# Shaping an antibody against a DUF721 protein

The target is a DUF721 domain-containing protein from Betaproteobacteria, possibly just one domain of it. The site is mostly helical, mixing hydrophobic side chains with positively charged ones, and the binder is an antibody Fv.

Target sequence: MRGKTQSVTQIIDGATSLSQLQALARDGQNRLQAILPLLPVSMRSLVQSGGVEGDAWCILVPNSAMAAKLRQFLPSLCAHLRTKGWNVQTITVKVINS

Starting Fv: VH: QVQLKESGPGLVQPSQTLSLTCTVSGFSLTEYSVNWVRQATGRGLEWMGGVYPDGETDYNSALKSRLTITRDTSKSQVFLKMHSLQSEDTATYYCARIQTIIASGYLGMAAWGQGTTVTVSS VL: DIQMTQSPASLSASLGETVTIECRASEDIDGELAWYQQKPGKSPQLLIYNADNLDTGVPSRFSGSGSGTQYSLKINSLQSEDVASYFCQHFDDLPWTFGGGTKLELK

Predicted structure:
């Protein structure tokens, strides 16, 4: 049963990695909640947080029409997040298949 | 005071490439998208494509194979390049800014250039 | 592509009349529709956004209505300066197509 040693190492590494992933996901969700009031009501249930990496944040949308609409608002969304204390230079938009 | 002005050649020959410039003032190209729309004489308007504040582009699928839209944000200019012109491409070409209102979902072309007429003639 | 069908293609009316221009989308566009006025020799000008909101400075005799696939532009008490072509445009799926236009003339 070599799994005990490997499991303990995996749990320690996994806890660190999981904690980091959870913090990034929470940050992404907090950003999303901050910008939702700025979006049309019809979009609010359809947009999702993709990921936070440095100065960039990714927003996921269900189709290219939503992406086109969201891209119109990106400068205002970035400005809003900066007034709330985030260091956001770029918001990227990606279409997800679902 | 938001302004857009189209410029380019008035007469081109079939199979040549059209190059148009939209010069904007009163706003930044990183703040608003700019779209190209054309109108054949006495006919409807056709949305051609546009460039977004983040620099991404979208095109009318009917034109995508021969149409490229680019920009130079430091010069406040948007460019249209369309290959393989034919007589059907004779039209007045406009650039227009998309207006947005946060939370209402407003989209509309609220500011238009005066247009530039392009004639494709052999 | 979403097709926008405008009717009528042309319309003659007298001063003071109320006129209605129709626009039908081939798919539900959820009210994402704009109306434009184009006077002879001029660029289009935005009249109505989101189907029923007047743009700033547009006279209140203009109104828009509709939902789903059916939309209308109404001009109450027609004035001589309303002689123009009128176009609808949707902002749903790309491409953002226009209707074929309605040319309004005085009798």
């Amino acid at each position: 049963m070599r799994g005990k040693t490997q499991s303990v190492t995996q749990i320690i590494d996994g806890a660190t990695s999981l904690s980091q992933l959870q913090a990034l996901a929470r940050d992404g969700q907090n950003r999303l909640q901050a910008i939702l009031p700025l979006l049309p009501v019809s979009m609010r249930s359809l947009v999702q947080s993709g990921g936070v990496e440095g100065d960039a944040w990714c927003i996921l949308v269900p189709n290219s029409a939503m992406a086109a609409k969201l891209r119109q608002f990106l400068p205002s969304l970035c400005a809003h997040l900066r007034t709330k204390g985030w260091n956001v230079q770029t918001i990227t938009v990606k279409v997800i298949n679902s | 005071q938001v302004q857009l002005k189209e410029s380019g050649p008035g007469l081109v020959q079939p199979s040549q490439t059209l190059s148009l410039t939209c010069t904007v003032s009163g706003f930044s190209l990183t703040e608003y998208s700019v779209n190209w729309v054309r109108q054949a004489t006495g006919r409807g308007l056709e949305w051609m494509g546009g460039v977004y504040p983040d620099g991404e582009t979208d095109y009318n699928s009917a034109l995508k194979s021969r149409l490229t839209i680019t920009r130079d944000t430091s010069k406040s200019q948007v460019f249209l390049k369309m290959h393989s012109l034919q007589s059907e491409d004779t039209a007045t070409y406009y650039c227009a800014r998309i207006q947005t209102i946060i939370a209402s979902g407003y989209l509309g072309m609220a500011a238009w250039g005066q247009g530039t007429t392009v004639t494709v003639s052999s | 592509d979403i097709q926008m069908t405008q009717s009528p293609a042309s319309l003659s009316a007298s001063l003071g009349e109320t006129v209605t221009i129709e626009c039908r989308a081939s798919e539900d566009i959820d009210g994402e529709l704009a109306w434009y006025q184009q006077k002879p020799g001029k660029s289009p000008q935005l009249l109505i956004y989101n189907a029923d909101n007047l743009d700033t400075g547009v006279p209140s005799r203009f109104s828009g209505s509709g939902s789903g696939t059916q939309y209308s532009l109404k001009i109450n008490s027609l004035q001589s300066e309303d002689v123009a072509s009128y176009f609808c445009q949707h902002f749903d799926d790309l491409p953002w197509t226009f209707g074929g236009g309605t040319k309004l003339e005085l009798k």

All structures and binding outcomes here are computer predictions, not measurements. H: and L: mark the binder's heavy and light chains, each numbered sequentially, and residues without a prefix belong to the target. Each design is compared with the template, the best design so far.

## The helix from A68 to P75

Problem: H:S33 hydrogen-bonds to Q72, and H:P53 rests against P75. What does H:S33Q + H:P53M do?

Solution: Predicted affinity decreases sharply, and no reliable pose emerges. The longer side chains may crowd the helix, or losing proline may loosen CDR-H2.

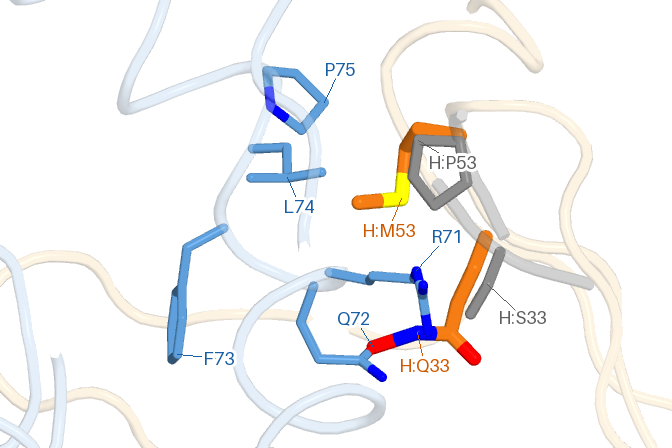
H:S33Q + H:P53M near Q72 and P75, with old side chains in gray, new ones in orange and target residues in blue. Only one of the repeated predictions is pictured each time, with dashes for its possible hydrogen bonds; the description keeps to bonds found in a majority of the models.

Problem: In CDR-L3, L:F91 grazes K69 and L:L94 grazes A68. How does L:F91N + L:L94G fare?

Solution: It is a poorer predicted binder, with an uncertain pose. These hydrophobic residues may support the loop's shape despite their slight contact with the target.

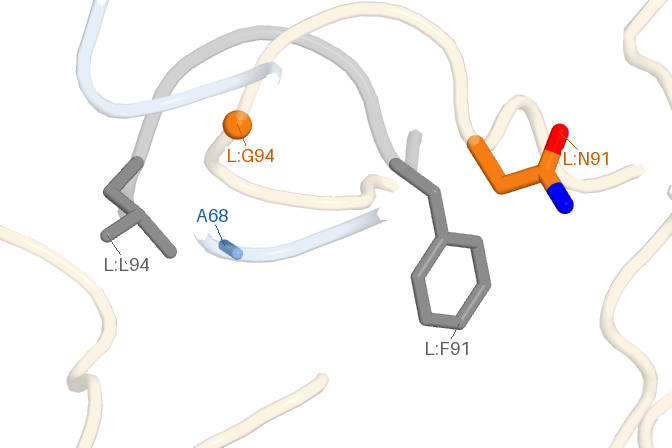
L:F91N + L:L94G, shown with A68.

Problem: What happens when the serine that bonds to Q72 is changed alone, by H:S33K?

Solution: The substitution is predicted to be severely damaging, and the complex cannot be placed with confidence. Both long replacements appear in losing designs, suggesting that there is room beside Q72 only for a small side chain.

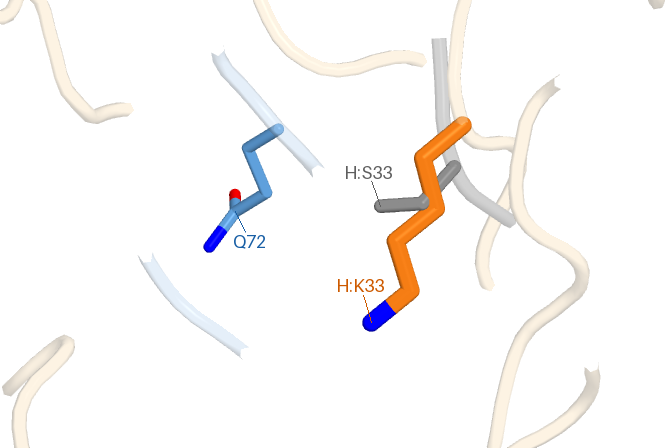
H:S33K beside Q72.

Problem: H:P53 lies against P75, while H:D58 just brushes A68. What comes of H:P53L + H:D58L?

Solution: The design is far inferior by the score and has no dependable pose. Proline's rigid ring may help shape CDR-H2, though neither replacement is tested alone.

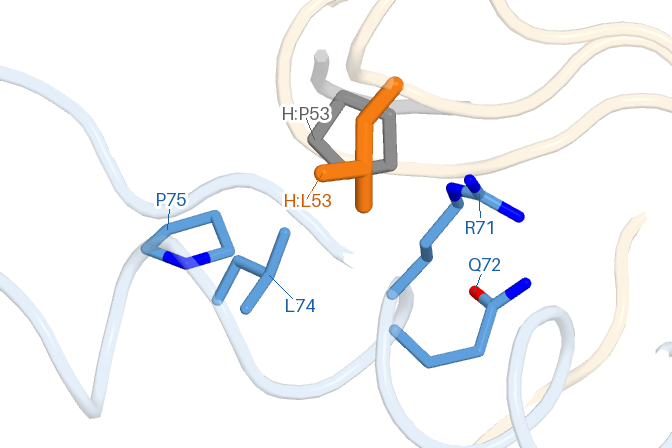
H:P53L with R71, Q72, L74 and P75.

Problem: The ring of H:Y52 spans A68, R71 and Q72. What is the effect of H:Y52E?

Solution: Predicted affinity decreases. Glutamate still touches A68 and R71 and forms a salt bridge with the arginine, but it loses Q72. Meanwhile, L:W96 picks up Q72 and H:D54 lets go of L74. The new charge pair apparently cannot replace a broad aromatic surface.

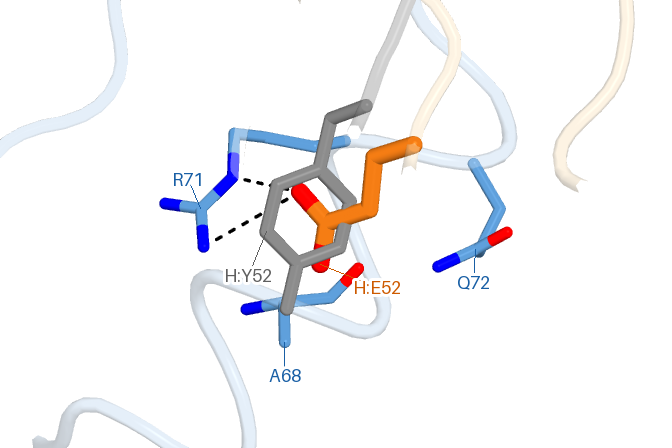
H:Y52E with A68, R71 and Q72.

Problem: L:E32 forms a salt bridge with K69, and L:L94 skims A68. How does L:E32Y + L:L94K compare?

Solution: It is inferior by the score. Tyrosine lies against K69 without the salt bridge, and the new lysine finds no stable partner. H:I102 gains L77 and H:L107 gains K69, but H:D54 loses its packing against R71 and L74. A more positive binder surface probably suits this basic site less well.

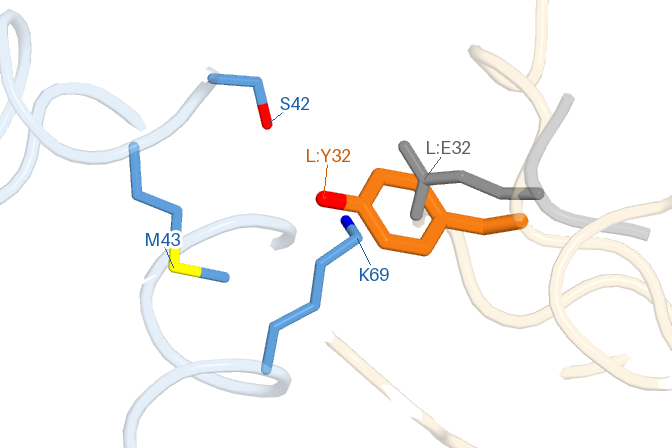
L:E32Y with S42, M43 and K69.

Problem: H:Y52 covers A68, R71 and Q72, and H:E56 leans on R71. What follows from H:Y52F + H:E56T?

Solution: This is a much poorer predicted binder, without a trustworthy pose. The tyrosine hydroxyl, the negative charge near R71, or both may matter.

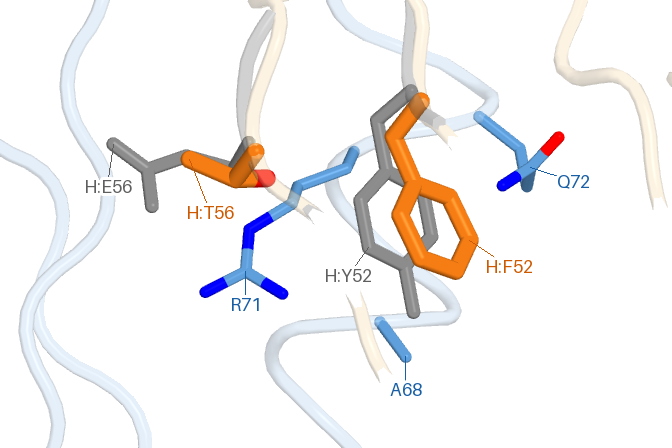
H:Y52F + H:E56T with A68, R71 and Q72.

## The heavy-chain loops around L38, R71 and F73

Problem: In CDR-H3, H:T100 touches Q72 and F73, and H:A103 shares a backbone-to-backbone hydrogen bond with L38. What does H:T100A + H:A103V bring?

Solution: Predicted affinity increases, and this design becomes the template. H:A100 retains both contacts, while H:V103 keeps the hydrogen bond and also nestles against L38. That extra hydrophobic contact is a plausible cause, although either substitution could contribute.

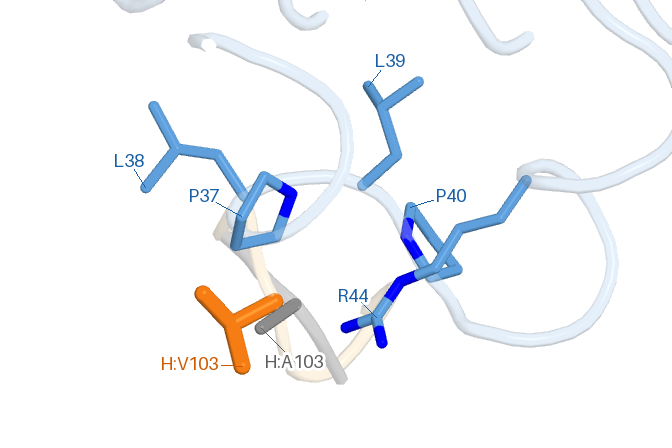
H:A103V with P37, L38, L39, P40 and R44.

Problem: H:D54 sits against R71 and L74 and makes a salt bridge with the arginine. Where does H:D54H lead?

Solution: Predicted affinity decreases steeply, and the pose becomes unreliable. Histidine is bulkier and lacks the negative charge, so it probably cannot pair with R71 as aspartate does.

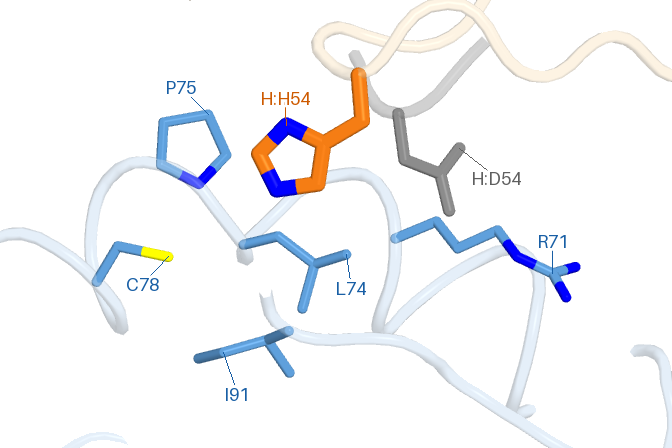
H:D54H near R71, L74 and P75.

Problem: H:E31 only grazes P75, whereas H:L107 contacts Q72 and F73. What about H:E31V + H:L107D?

Solution: The pair is predicted to be highly damaging and yields no convincing pose. Burying a charge beside F73 could be costly, but the valine may share the blame.

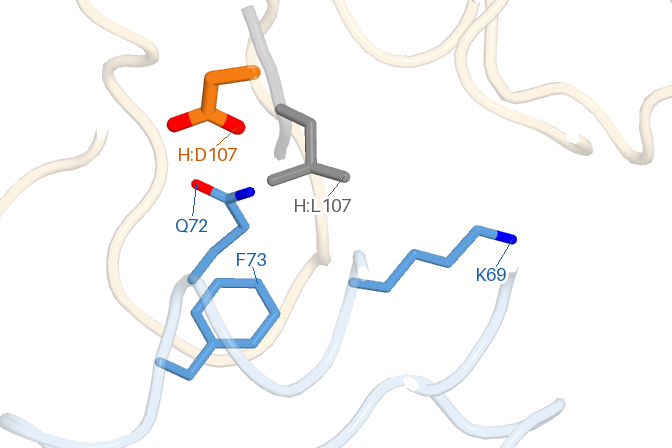
H:L107D with K69, Q72 and F73.

Problem: H:G105 lightly touches P40 and F73, and L:D30 has no lasting target contact. How does H:G105E + L:D30F turn out?

Solution: By the score, it is far inferior. Neither new side chain engages the target steadily. H:I102 gains a backbone hydrogen bond to S76 and L:W96 reaches Q72, but H:V103 loses its hydrogen bond with L38. Glycine may permit a loop shape that this bond needs.

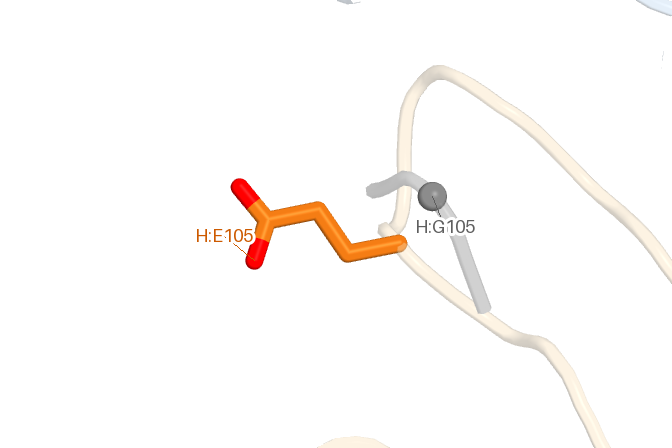
H:G105E, with the old binder laid onto the new pose and no target residue close enough to draw.

Problem: H:L107 meets Q72 and F73, and in this template L:L94 rests on A68. What is the result of H:L107P + L:L94I?

Solution: The design is a much poorer predicted binder, with no settled pose. Proline may distort CDR-H3, and isoleucine's different branching may fit A68 less well.

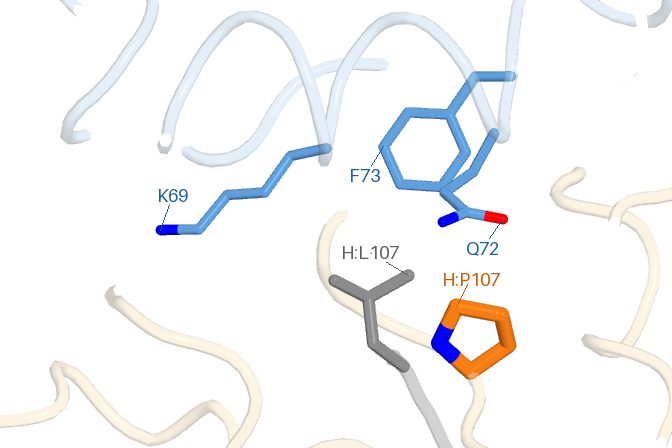
H:L107P with K69, Q72 and F73.

## Both chains around K69

Problem: L:D92, like L:E32, forms a salt bridge with K69. What does L:D92H do?

Solution: It is predicted to be advantageous and joins the template. A backbone hydrogen bond to K69 replaces the salt bridge. Perhaps L:E32 already satisfies the lysine's charge, making a second acid dispensable, but the contacts alone do not explain the gain.

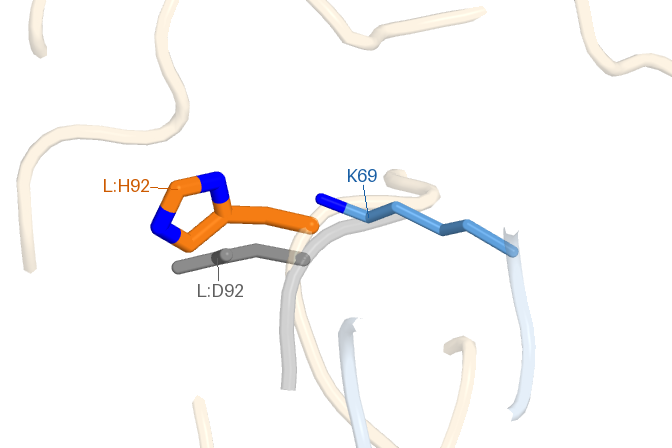
L:D92H beside K69.

Problem: H:Y106 makes no consistent target contact, and H:L107 now leans on Q72. How does H:Y106E + H:L107I perform?

Solution: It is a better predicted binder, and both substitutions carry forward. H:I107 lies against K69 instead, H:E106 still has no steady partner, and H:I102 gives up a contact with L77. Isoleucine may suit the lysine's hydrocarbon stem, or glutamate may attract the basic site from a distance.

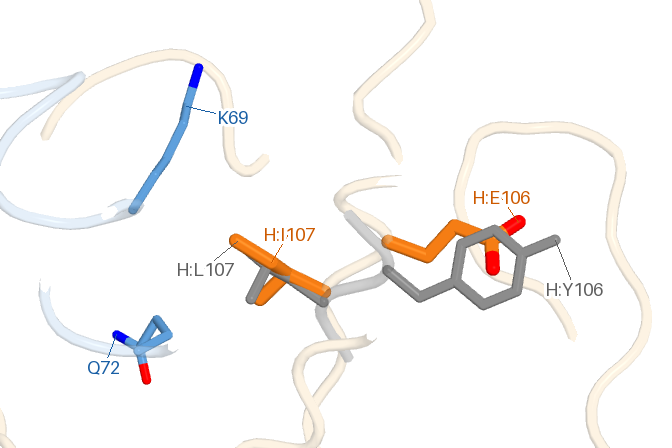
H:Y106E + H:L107I with K69 and Q72.

Problem: H:I107 rests against K69, which L:F91 only brushes. What happens with H:I107F + L:F91Y?

Solution: Predicted affinity decreases greatly, so the template stands. H:F107 touches K69 and Q72, and L:Y91 makes a backbone hydrogen bond to K69. H:I102 regains L77, L:W96 meets A68, and L:L94 shifts from A68 to S64. However, H:V103 loses both its hydrogen bond and its packing with L38. The added bulk may displace CDR-H3, costing more than the new contacts return.

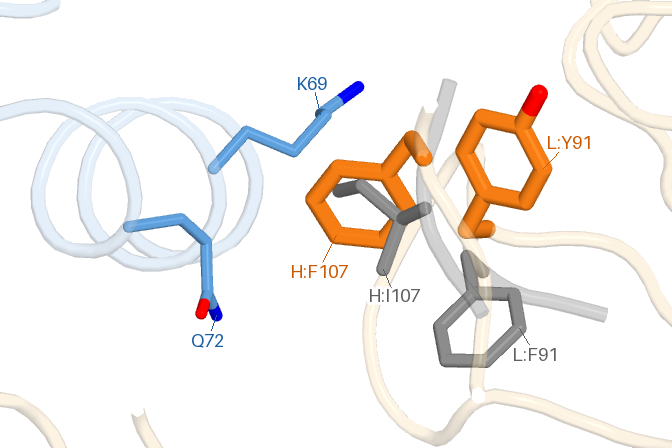
H:I107F + L:F91Y with K69 and Q72.

## The whole interface

The best design carries H:T100A + H:A103V + H:Y106E + H:L107I + L:D92H. It is a far better predicted binder than the starting Fv, and its interface is modelled with confidence.

Final Fv: VH: QVQLKESGPGLVQPSQTLSLTCTVSGFSLTEYSVNWVRQATGRGLEWMGGVYPDGETDYNSALKSRLTITRDTSKSQVFLKMHSLQSEDTATYYCARIQAIIVSGEIGMAAWGQGTTVTVSS VL: DIQMTQSPASLSASLGETVTIECRASEDIDGELAWYQQKPGKSPQLLIYNADNLDTGVPSRFSGSGSGTQYSLKINSLQSEDVASYFCQHFHDLPWTFGGGTKLELK

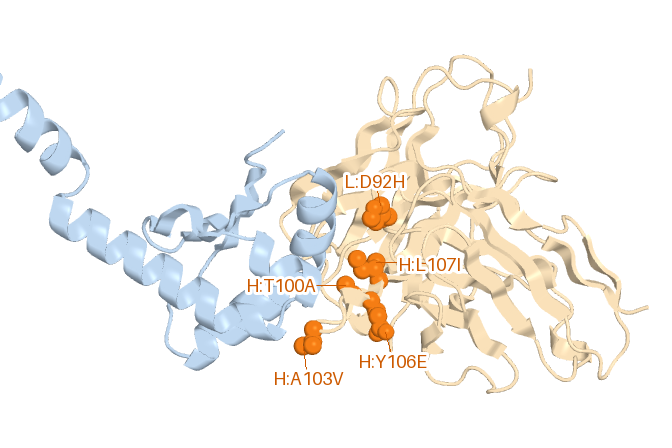
The final complex, with the target in pale blue, the binder in pale orange and side chains that differ from the start as orange spheres.

Along the target's R71 to P75 stretch, the predictions favor a small hydrogen-bonding serine at H:33, a broad tyrosine ring at H:52 and an aspartate at H:54 to pair with R71. Single substitutions support all three. Keeping H:P53 against P75 and H:E56 against R71 also looks favorable, though that evidence comes from paired changes.

In CDR-H3, they favor small to medium hydrophobic residues: H:A100 and H:I102 against F73, H:V103 against L38, and H:I107 against K69. The backbone bond to L38 appears worth protecting, since both designs that show its loss are much poorer predicted binders. On the light chain, the preferred arrangement is an acid at L:32 for K69, histidine over aspartate at L:92, and leucine at L:94 against A68.

The predictions argue against long side chains at H:33 and against removing the acid at H:54. More tentatively, they disfavor replacing H:G105 or putting aspartate, proline or phenylalanine at H:107. They also caution against gaining a salt bridge or extra packing at the expense of the existing hold on Q72 or L38.